Target, SsrA-binding protein from Caldisericota: MEEKVISVNKKVLRDFEILDKLEVGIELKGFEVKSIREGKVSLDGAYVKESNGEFYIYKMFVQIPPSIHTNISEKRKRKLLMHKNEIIRWSTRVKERGLTILPIDVHTANNRIKLTIALVRKKVLHGNKKKLEEKIAKREMRKY

Starting antibody Fv: VH: QVQLQESGPGLVKPSQTLSLTCSFSGFSLATSRFAVGWIRQPSGKGLEWLAYISYDGSTYYNPSLKSRLTISKDTSKNQVSLKITSVTAADTAVYFCARRIGPILDYWGQGTLVTVSS VL: DIQMTQSTSSLSASVGDRVTITCRASQRIGVALAWYQQKPGKAVKLLIYYAIVLESGVPSRFSGSGSGTDYTLTISSLQQEDFATYFCQQRSRLPPTFGQGTKLEIK

Modelled complex:
Amino acid sequence: MEEKVISVNKKVLRDFEILDKLEVGIELKGFEVKSIREGKVSLDGAYVKESNGEFYIYKMFVQIPPSIHTNISEKRKRKLLMHKNEIIRWSTRVKERGLTILPIDVHTANNRIKLTIALVRKKVLHGNKKKLEEKIAKREMRKY
Amino acid sequence: QVQLQESGPGLVKPSQTLSLTCSFSGFSLATSRFAVGWIRQPSGKGLEWLAYISYDGSTYYNPSLKSRLTISKDTSKNQVSLKITSVTAADTAVYFCARRIGPILDYWGQGTLVTVSS
Amino acid sequence: DIQMTQSTSSLSASVGDRVTITCRASQRIGVALAWYQQKPGKAVKLLIYYAIVLESGVPSRFSGSGSGTDYTLTISSLQQEDFATYFCQQRSRLPPTFGQGTKLEIK
């Protein structure tokens, strides 16, 4: 199937308010594509930053198959494939106070690996009721 | 700000080709990584996805209808079109277009009714 | 194909009520579920995506929960404008499929 959700960043969905979303490409090595399609990928702790006019995803885990001998890190930074106007717009927006860019999913589209990245702000939690609701959501999210 | 509007013929005779157009504003497939798709709803029934076309021109079709569907885009006009060949009464429905980002349909049009009748 | 089932086709409720609408997938879809609101003659409105994430501009009285195959949309204190048809959609894989809808009616 050409379109499938492969991995979702459950912590971001739980803990952050999503202000904007963007689908982007990602520059990958051939063995990384295979590993991601097999679900051997994690967005936990991953984040997105601009460097020298391009956006990169950091700390995205992609398993290196045991049969491949390489010096490449499973959490190497990876360039995001974005239109120039998207780069400018998101570089400006992320400078606003309290905002950061985090990946929320990895999916396939057009037989290619894509990310949905989000402009986010950390949620403000008050009172015991909100803490209980957060604990329930974390419990349910763990089953994925 | 984001808006989508469907237009179609209203009435189509059986065996003919149904042509629909989605005109949209507030975004562009030339400069943004969206897709636009078509969903229909027969009277009193559920929603059925038909097709979508991505910003890069890639197309996806519902396998049960694939042989009858053609989706295309005109990026300069902010339009996406759908053709359904060899229509029958089963194709009578309200037809919606919607914008897609990743797995999410975040904006929809109001829908246009198409009736297939002799 | 993944079937989405909303076992209740209509519900009657009063303003101020807590309302729960359910949706079940024929196989596991994880969190790849959205909830939509449909009113006659109006554009369909996205309420919740990834099962729990409230779309921008949607009132906080709406919430989503569930994982795996069973999902719930909750309206904590029903308002006059909330009388509509609600449907779920999976997007774990193609083809995306929808529940048949639950019509929420006054009284």
């Amino acid at each position: 199937m050409e379109e499938k959700v492969i991995s979702v960043n459950k912590k971001v969905l739980r803990d952050f308010e999503i202000l904007d979303k963007l689908e982007v490409g990602i520059e990958l090595k051939g063995f990384e594509v295979k590993s991601i399609r097999e679900g051997k990928v994690s967005l936990d702790g991953a984040y997105v930053k601009e460097s020298n006019g391009e956006f990169y995803i950091y700390k995205m885990f992609v398993q290196i198959p045991p049969s491949i001998h390489t010096n490449i890190s499973e959490k190497r930074k990876r360039k995001l494939l974005m239109h120039k106007n998207e780069i400018i717009r998101w570089s400006t927006r992320v400078k606003e106070r309290g905002l950061t860019i985090l990946p929320i999913d990895v999916h396939t589209a057009n037989n290619r690996i894509k990310l949905t990245i989000a402009l986010v702000r950390k949620k403000v939690l008050h009172g015991n009721k909100k803490k209980l609701e957060e604990k329930i959501a974390k419990r349910e999210m763990r089953k994925y | 700000q984001v808006q989508l509007q469907e237009s179609g013929p209203g009435l189509v005779k059986p065996s003919q080709t149904l042509s629909l157009t989605c005109s949209f504003s507030g975004f562009s497939l030339a400069t943004s990584r969206f897709a636009v798709g078509w969903i229909r709803q027969p009277s009193g029934k559920g929603l059925e996805w038909l097709a979508y076309i991505s910003y890069d021109g890639s197309t996806y079709y519902n396998p049960s209808l694939k042989s009858r569907l053609t989706i295309s885009k005109d990026t300069s006009k902010n339009q996406v079109s759908l053709k359904i060949t060899s229509v029958t009464a089963a194709d009578t429905a309200v037809y919606f277009c919607a914008r897609r980002i990743g797995p999410i349909l975040d904006y929809w049009g109001q829908g246009t009714l198409v009736t297939v009748s002799s | 194909d993944i079937q989405m089932t909303q076992s209740t086709s209509s519900l009657s409720a009063s303003v101020g009520d807590r309302v729960t609408i359910t949706c079940r997938a024929s196989q596991r879809i994880g969190v790849a579920l959205a909830w939509y609101q449909q009113k006659p003659g109006k554009a369909v409105k996205l309420l919740i995506y990834y099962a729990i994430v409230l779309e921008s501009g949607v009132p906080s009285r709406f919430s989503g929960s569930g994982s795996g195959t069973d999902y719930t949309l909750t309206i904590s204190s029903l308002q006059q404008e909330d009388f509509a048809t609600y449907f779920c959609q999976q997007r774990s894989r193609l083809p995306p499929t929808f529940g048949q809808g639950t019509k929420l009616e006054i009284k």

Binder residues carry HC (heavy chain) or LC (light chain), and residues without a prefix belong to the target. Numbering is sequential along each chain.

The site centers on strands bearing nonpolar V5, V8 and L22 among charged K21, E23, D105 and K114. Helices contribute L13, N85 and E86, and loops add E3, H83 and N110. All structures and changes in binding described here come from computation, not measurement. Each step is compared with the baseline, the best design up to that point.

## Step 1: LC Y50N

What does LC Y50N, in CDR-L2, do to binding? Predicted binding is far weaker. The tyrosine lies against L13 and D105 and hydrogen-bonds to the latter, while the variant cannot be placed reliably. Asparagine probably lacks the reach and broad surface to do both jobs.

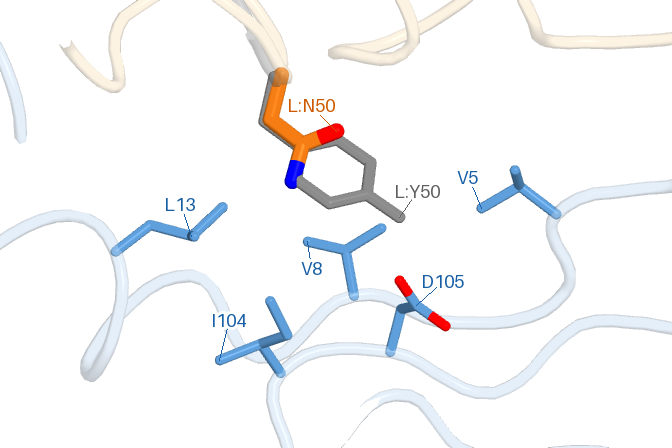
LC Y50N near V5, V8, L13 and D105, with the old side chain gray, the new one orange and target residues blue. The close-ups each come from a single predicted structure, whose polar contacts are dashed; the text goes by what most predictions agree on, which may be fewer bonds.

## Step 2: HC Y60F and LC Y50R

How does HC Y60F in CDR-H2 fare together with LC Y50R? The pair is predicted to impair binding severely, and yields no dependable structure. It removes hydroxyls that bond to N110 and D105, respectively, along with the ring against L13. This step alone cannot apportion the loss.

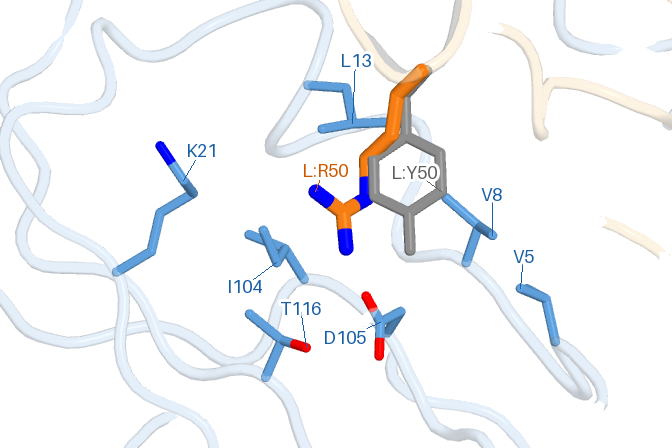
LC Y50R with L13, K21 and D105.

## Step 3: LC S92L

What follows from LC S92L in CDR-L3? Predicted binding is stronger, and the substitution enters the baseline. The backbone hydrogen bond to V5 persists, and neighboring LC R93 now rests against K4. Leucine adds no contact of its own, so it may help by settling the loop along the target strand.

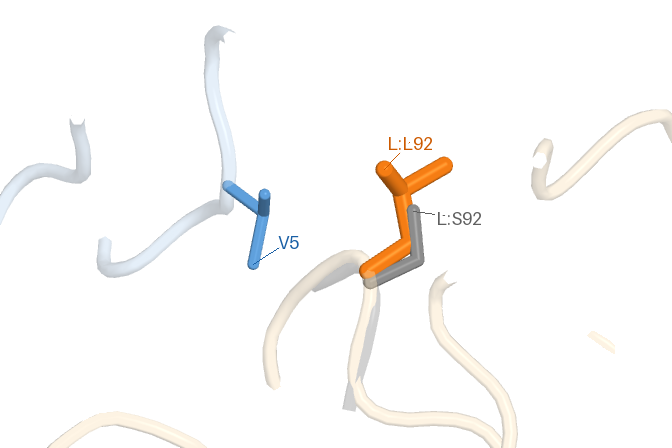
LC S92L beside V5.

## Step 4: HC Y60F

What happens with HC Y60F alone? Predicted binding is about the same, and the baseline stands. Phenylalanine still touches E3 and N110 but loses the hydrogen bonds to them. The hydroxyl appears dispensable, which points to LC Y50R as the likelier cause of the loss in step 2.

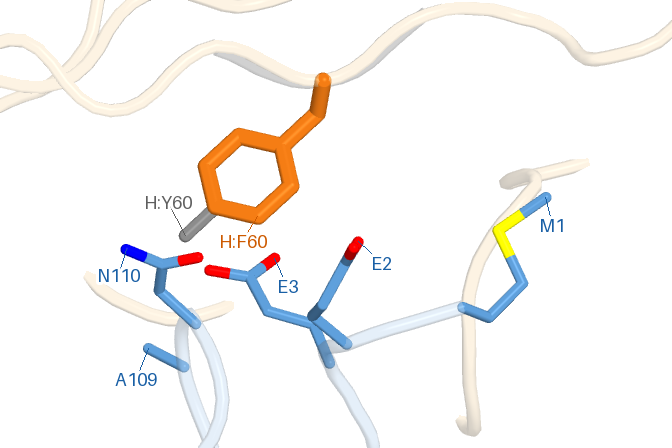
HC Y60F with E2, E3 and N110.

## Step 5: HC P103E

How does the design respond to HC P103E in CDR-H3? The substitution is predicted to impair binding greatly. Proline sits against V5, and the variant has no trustworthy placement. Glutamate may loosen the loop while bringing a negative charge close to nonpolar V5 and acidic D105.

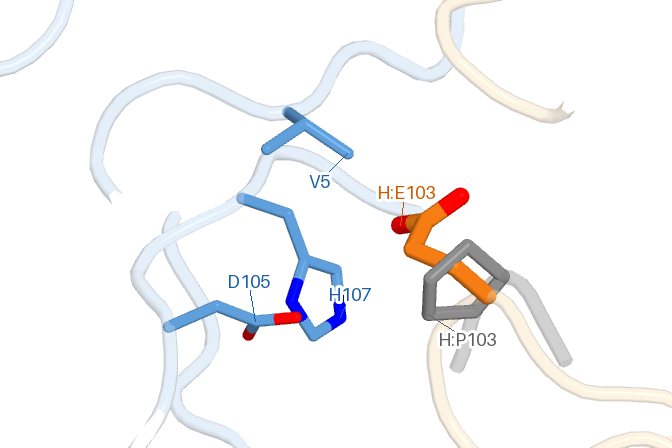
HC P103E among V5, D105 and H107.

## Step 6: HC S58E and LC Y50I

What comes of combining HC S58E in CDR-H2 with LC Y50I? Predicted binding is much weaker, and the bound arrangement is uncertain. In the baseline, the serine hydrogen-bonds to N110 and the tyrosine covers V8, L13 and D105. Isoleucine is hydrophobic but cannot replace the hydrogen bond to D105. That is a plausible cost, though the glutamate may contribute too.

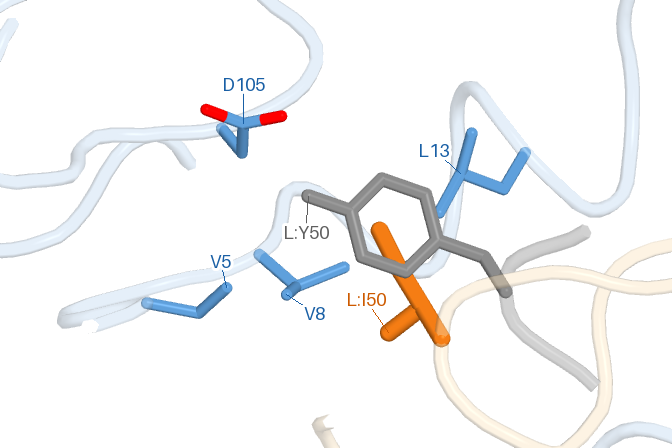
LC Y50I with V5, V8, L13 and D105.

## Step 7: HC R33W

What is the effect of HC R33W in CDR-H1? It is predicted to impair binding sharply. In the current baseline the arginine leans on E23, whereas tryptophan hydrogen-bonds to H83 and presses against K114. These contacts do not explain the loss, although a rigid, bulky ring may fit this polar patch poorly.

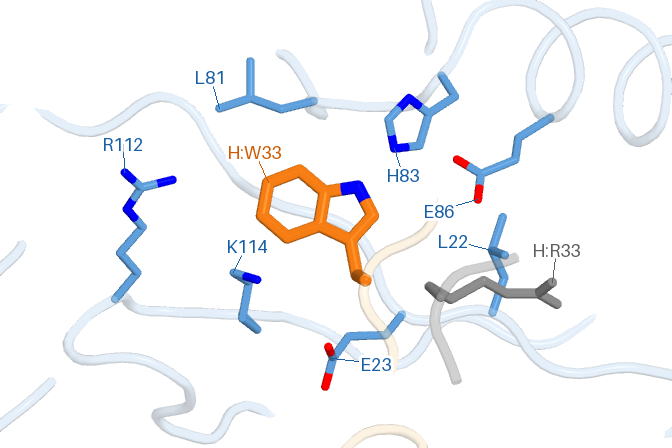
HC R33W amid E23, H83, E86 and K114.

## Step 8: HC R33S and HC Y60N

Where do HC R33S and HC Y60N take the design? Predicted binding is far stronger, and both join the baseline. Serine gives up the arginine's contact with E23 and hydrogen-bonds to H83 and E86, also reaching E86 through its backbone. Asparagine keeps a hydrogen bond to E3 but loses the tyrosine's packing and its bond to N110.

Nearby, HC T31 settles against N85 and HC Y55 against H83. A smaller residue at HC 33 may let these loops approach more closely, but neither substitution is tested alone, so the credit belongs to the pair.

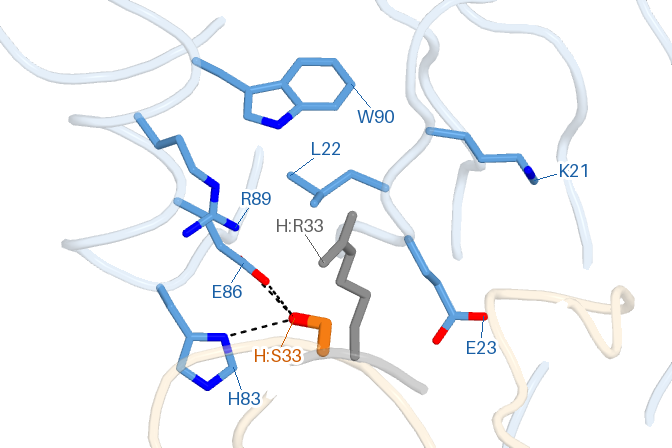
HC R33S with E23, H83 and E86.

## Step 9: LC R91M

What does LC R91M in CDR-L3 change? It is predicted to improve binding and is carried forward. Arginine's salt bridge to E3 gives way to a methionine that only grazes V5, and HC S33 loses its side-chain bond to E86. The contacts do not account for the gain. Possibly, with HC R100 also pairing with E3, the arginine costs more to strip of water than it repays.

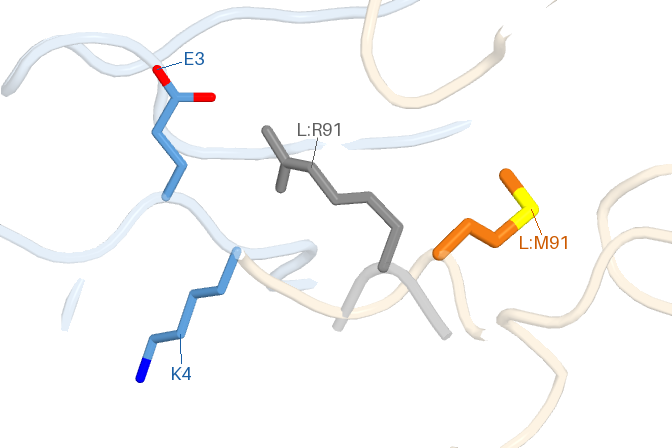
LC R91M near E3 and K4.

## Step 10: LC V31D

How does LC V31D in CDR-L1 compare with the baseline? Predicted binding is essentially unchanged, so valine stays. Nonpolar contact with V8 is exchanged for a salt bridge to K10, and LC I52 picks up R14. The gains and the loss may simply cancel, since exposed salt bridges often add little.

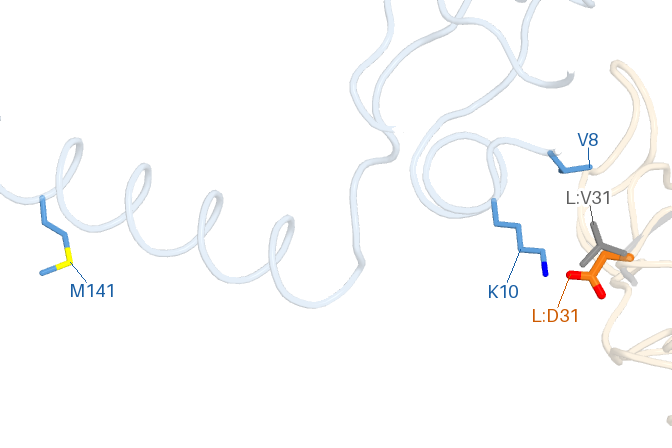
LC V31D with V8, K10 and M141.

## Step 11: LC L92W

What happens when LC L92W puts a large ring in CDR-L3? Predicted binding holds level, and leucine is retained. Tryptophan preserves the backbone bond to V5 and also packs against that residue. Other contacts shift both ways: HC D56 gains a salt bridge to R112, for example, while LC V31 leaves V8 and LC Y50 leaves V5. The bulk seems to redistribute contact without net benefit.

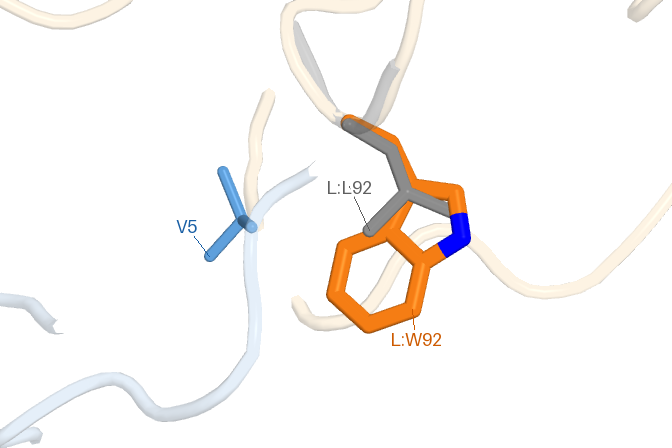
LC L92W beside V5.

## Step 12: HC S54T

Does HC S54T in CDR-H2 shift binding either way? Predicted binding stays much the same, and the baseline keeps serine. Threonine merely brushes N110, to which serine hydrogen-bonds. HC N60 bonds to N110 instead and HC P103 meets D105, which may compensate.

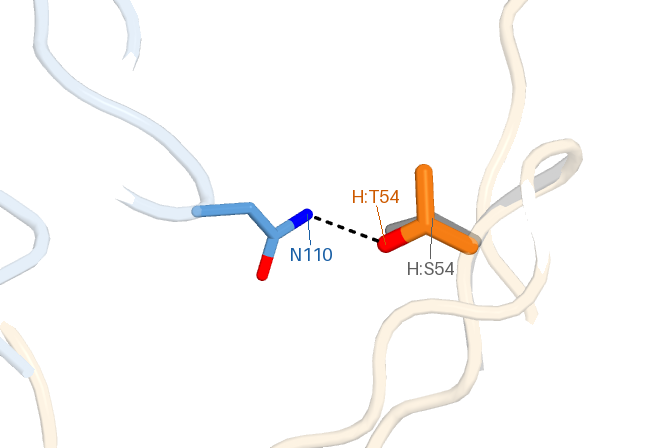
HC S54T next to N110.

## Step 13: HC S33G and HC Y55F

What results from HC S33G in CDR-H1 plus HC Y55F in CDR-H2? Predicted binding is comparable, and neither is kept. Their hydrogen bonds to H83, E86 and K114 disappear, leaving only glancing contacts. HC T31 trades N85 for H83, and HC N60 takes over from HC S54 at N110. Tolerance of glycine suggests that small size matters more at HC 33 than hydrogen bonding does.

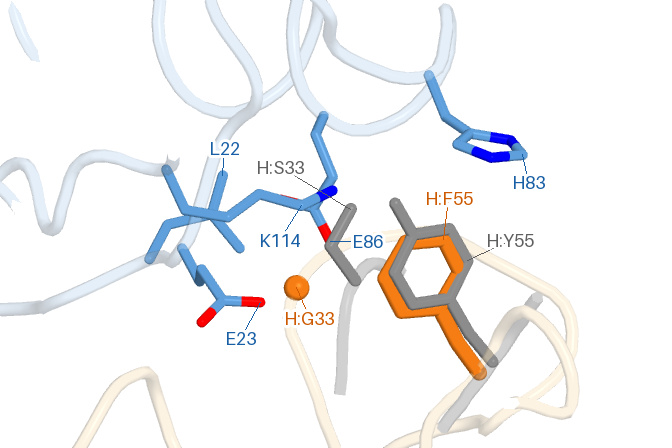
HC S33G and HC Y55F with E23, H83, E86 and K114.

## Step 14: HC Y55N and LC Y50R

How do HC Y55N and LC Y50R perform together? They are predicted to impair binding heavily, with no reliable complex to inspect. One lost tyrosine contacts H83 and K114, and the other spans V5, V8, L13 and D105. The light-chain substitution is the stronger suspect given the earlier results there, but it is not isolated.

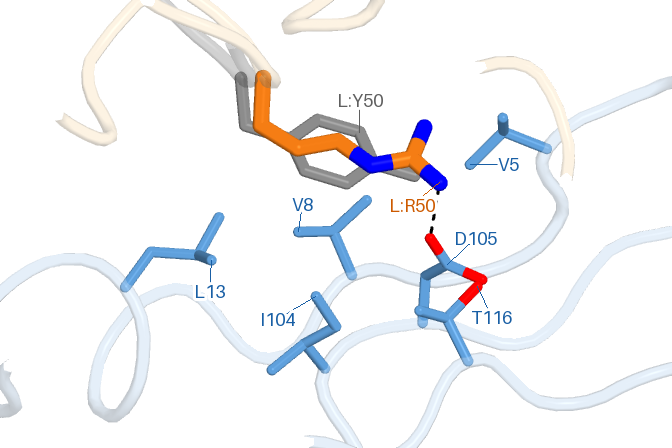
LC Y50R among V5, V8, L13 and D105.

## Step 15: LC Y49G

What about LC Y49G, in the framework just before CDR-L2? Predicted binding is far weaker. The tyrosine lies against K21, whereas glycine makes no lasting contact, and adjacent LC Y50 shifts from V5 to I104. The ring probably both covers the lysine's hydrocarbon stem and helps position its neighbor.

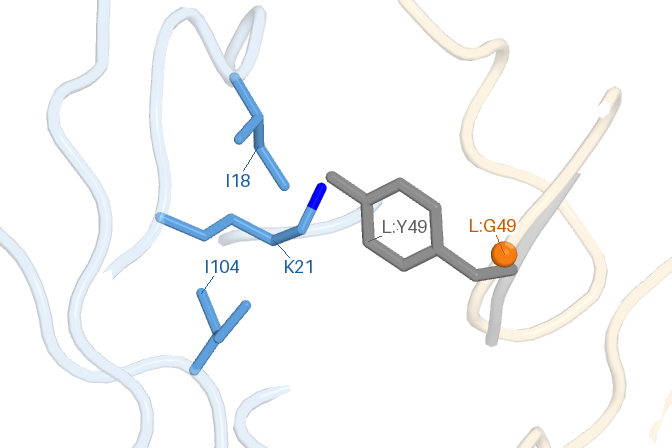
LC Y49G with I18, K21 and I104.

## Step 16: HC Y55Q and LC R28V

What do HC Y55Q and the CDR-L1 substitution LC R28V do jointly? Predicted binding hardly moves, and the baseline stands. Glutamine only skims H83 and lacks the tyrosine's bond to K114, while LC I52 gains contact with R14. Neither residue at LC 28 steadily engages the target. A ring at HC 55 thus appears optional.

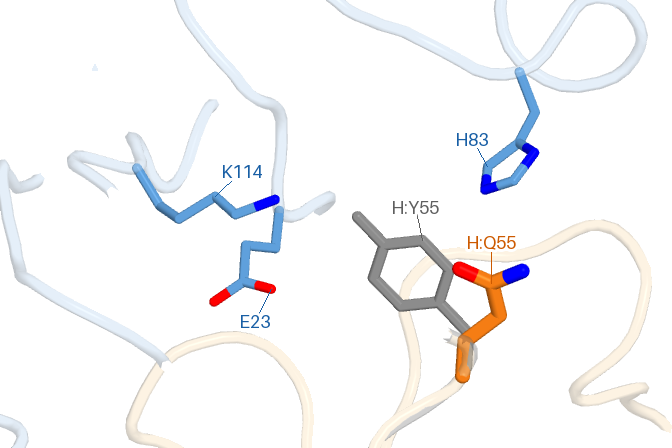
HC Y55Q near E23, H83 and K114.

## Step 17: HC S58Y and LC R93K

How does HC S58Y fare alongside LC R93K in CDR-L3? Predicted binding is about equal, so neither is adopted. Tyrosine maintains contact with N110 and adds packing and a hydrogen bond at N111. Lysine rests on K4 as arginine does, and HC P103 reaches D105. The added contacts bring no evident advantage.

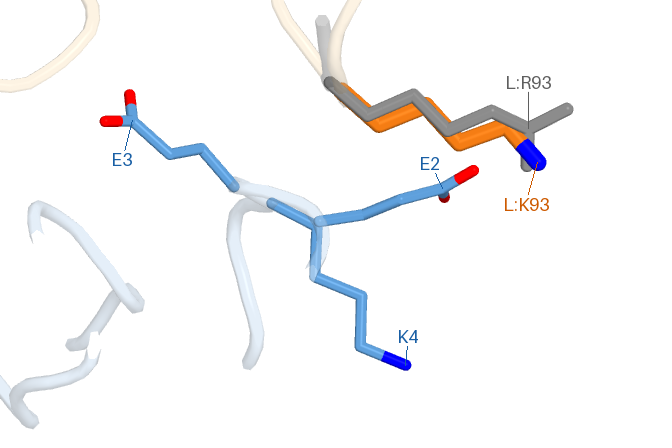
LC R93K with E2, E3 and K4.

## The resulting design

The best of the series is the baseline from step 9, carrying HC R33S, HC Y60N, LC R91M and LC S92L. Its predicted binding is far stronger than that of the start, and its interface is modelled with confidence.

Final sequence: VH: QVQLQESGPGLVKPSQTLSLTCSFSGFSLATSSFAVGWIRQPSGKGLEWLAYISYDGSTNYNPSLKSRLTISKDTSKNQVSLKITSVTAADTAVYFCARRIGPILDYWGQGTLVTVSS VL: DIQMTQSTSSLSASVGDRVTITCRASQRIGVALAWYQQKPGKAVKLLIYYAIVLESGVPSRFSGSGSGTDYTLTISSLQQEDFATYFCQQMLRLPPTFGQGTKLEIK

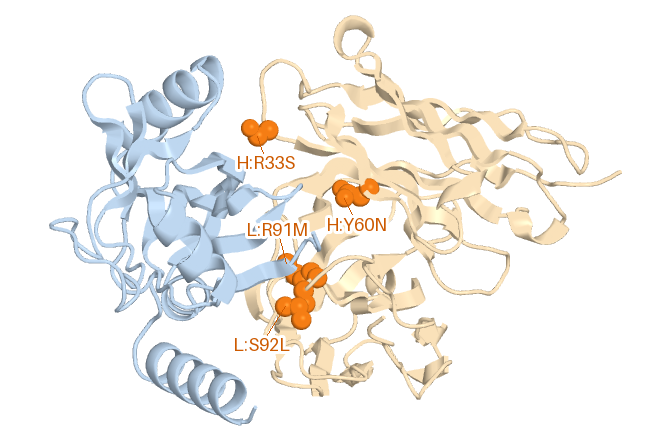
The whole final complex, with the target pale blue, the binder pale orange and side chains that differ from the start as orange spheres.

## What this target wants

The predictions favor tyrosines at LC 49 and LC 50, the first against K21 and the second covering V5, V8 and L13 while hydrogen-bonding to D105. They also favor proline at HC 103, against V5 and H107. HC I101 and HC I104 flank K21, and salt bridges join HC R100 to E3 and LC E55 to K21, though no step tests these positions.

In CDR-L3, backbone hydrogen bonds hold E3 and V5, and nonpolar side chains are preferred: methionine at LC 91, and leucine or tryptophan at LC 92. Near H83 and E86, the favored designs have a small residue at HC 33, accompanied by asparagine at HC 60 in the neighboring loop. HC 54, HC 55, HC 58, LC 31 and LC 93 each accept some variation.

The predictions argue against replacing either of those light-chain tyrosines, putting glutamate at HC 103 or placing tryptophan at HC 33. Extra hydrogen bonds or salt bridges do not by themselves ensure stronger predicted binding.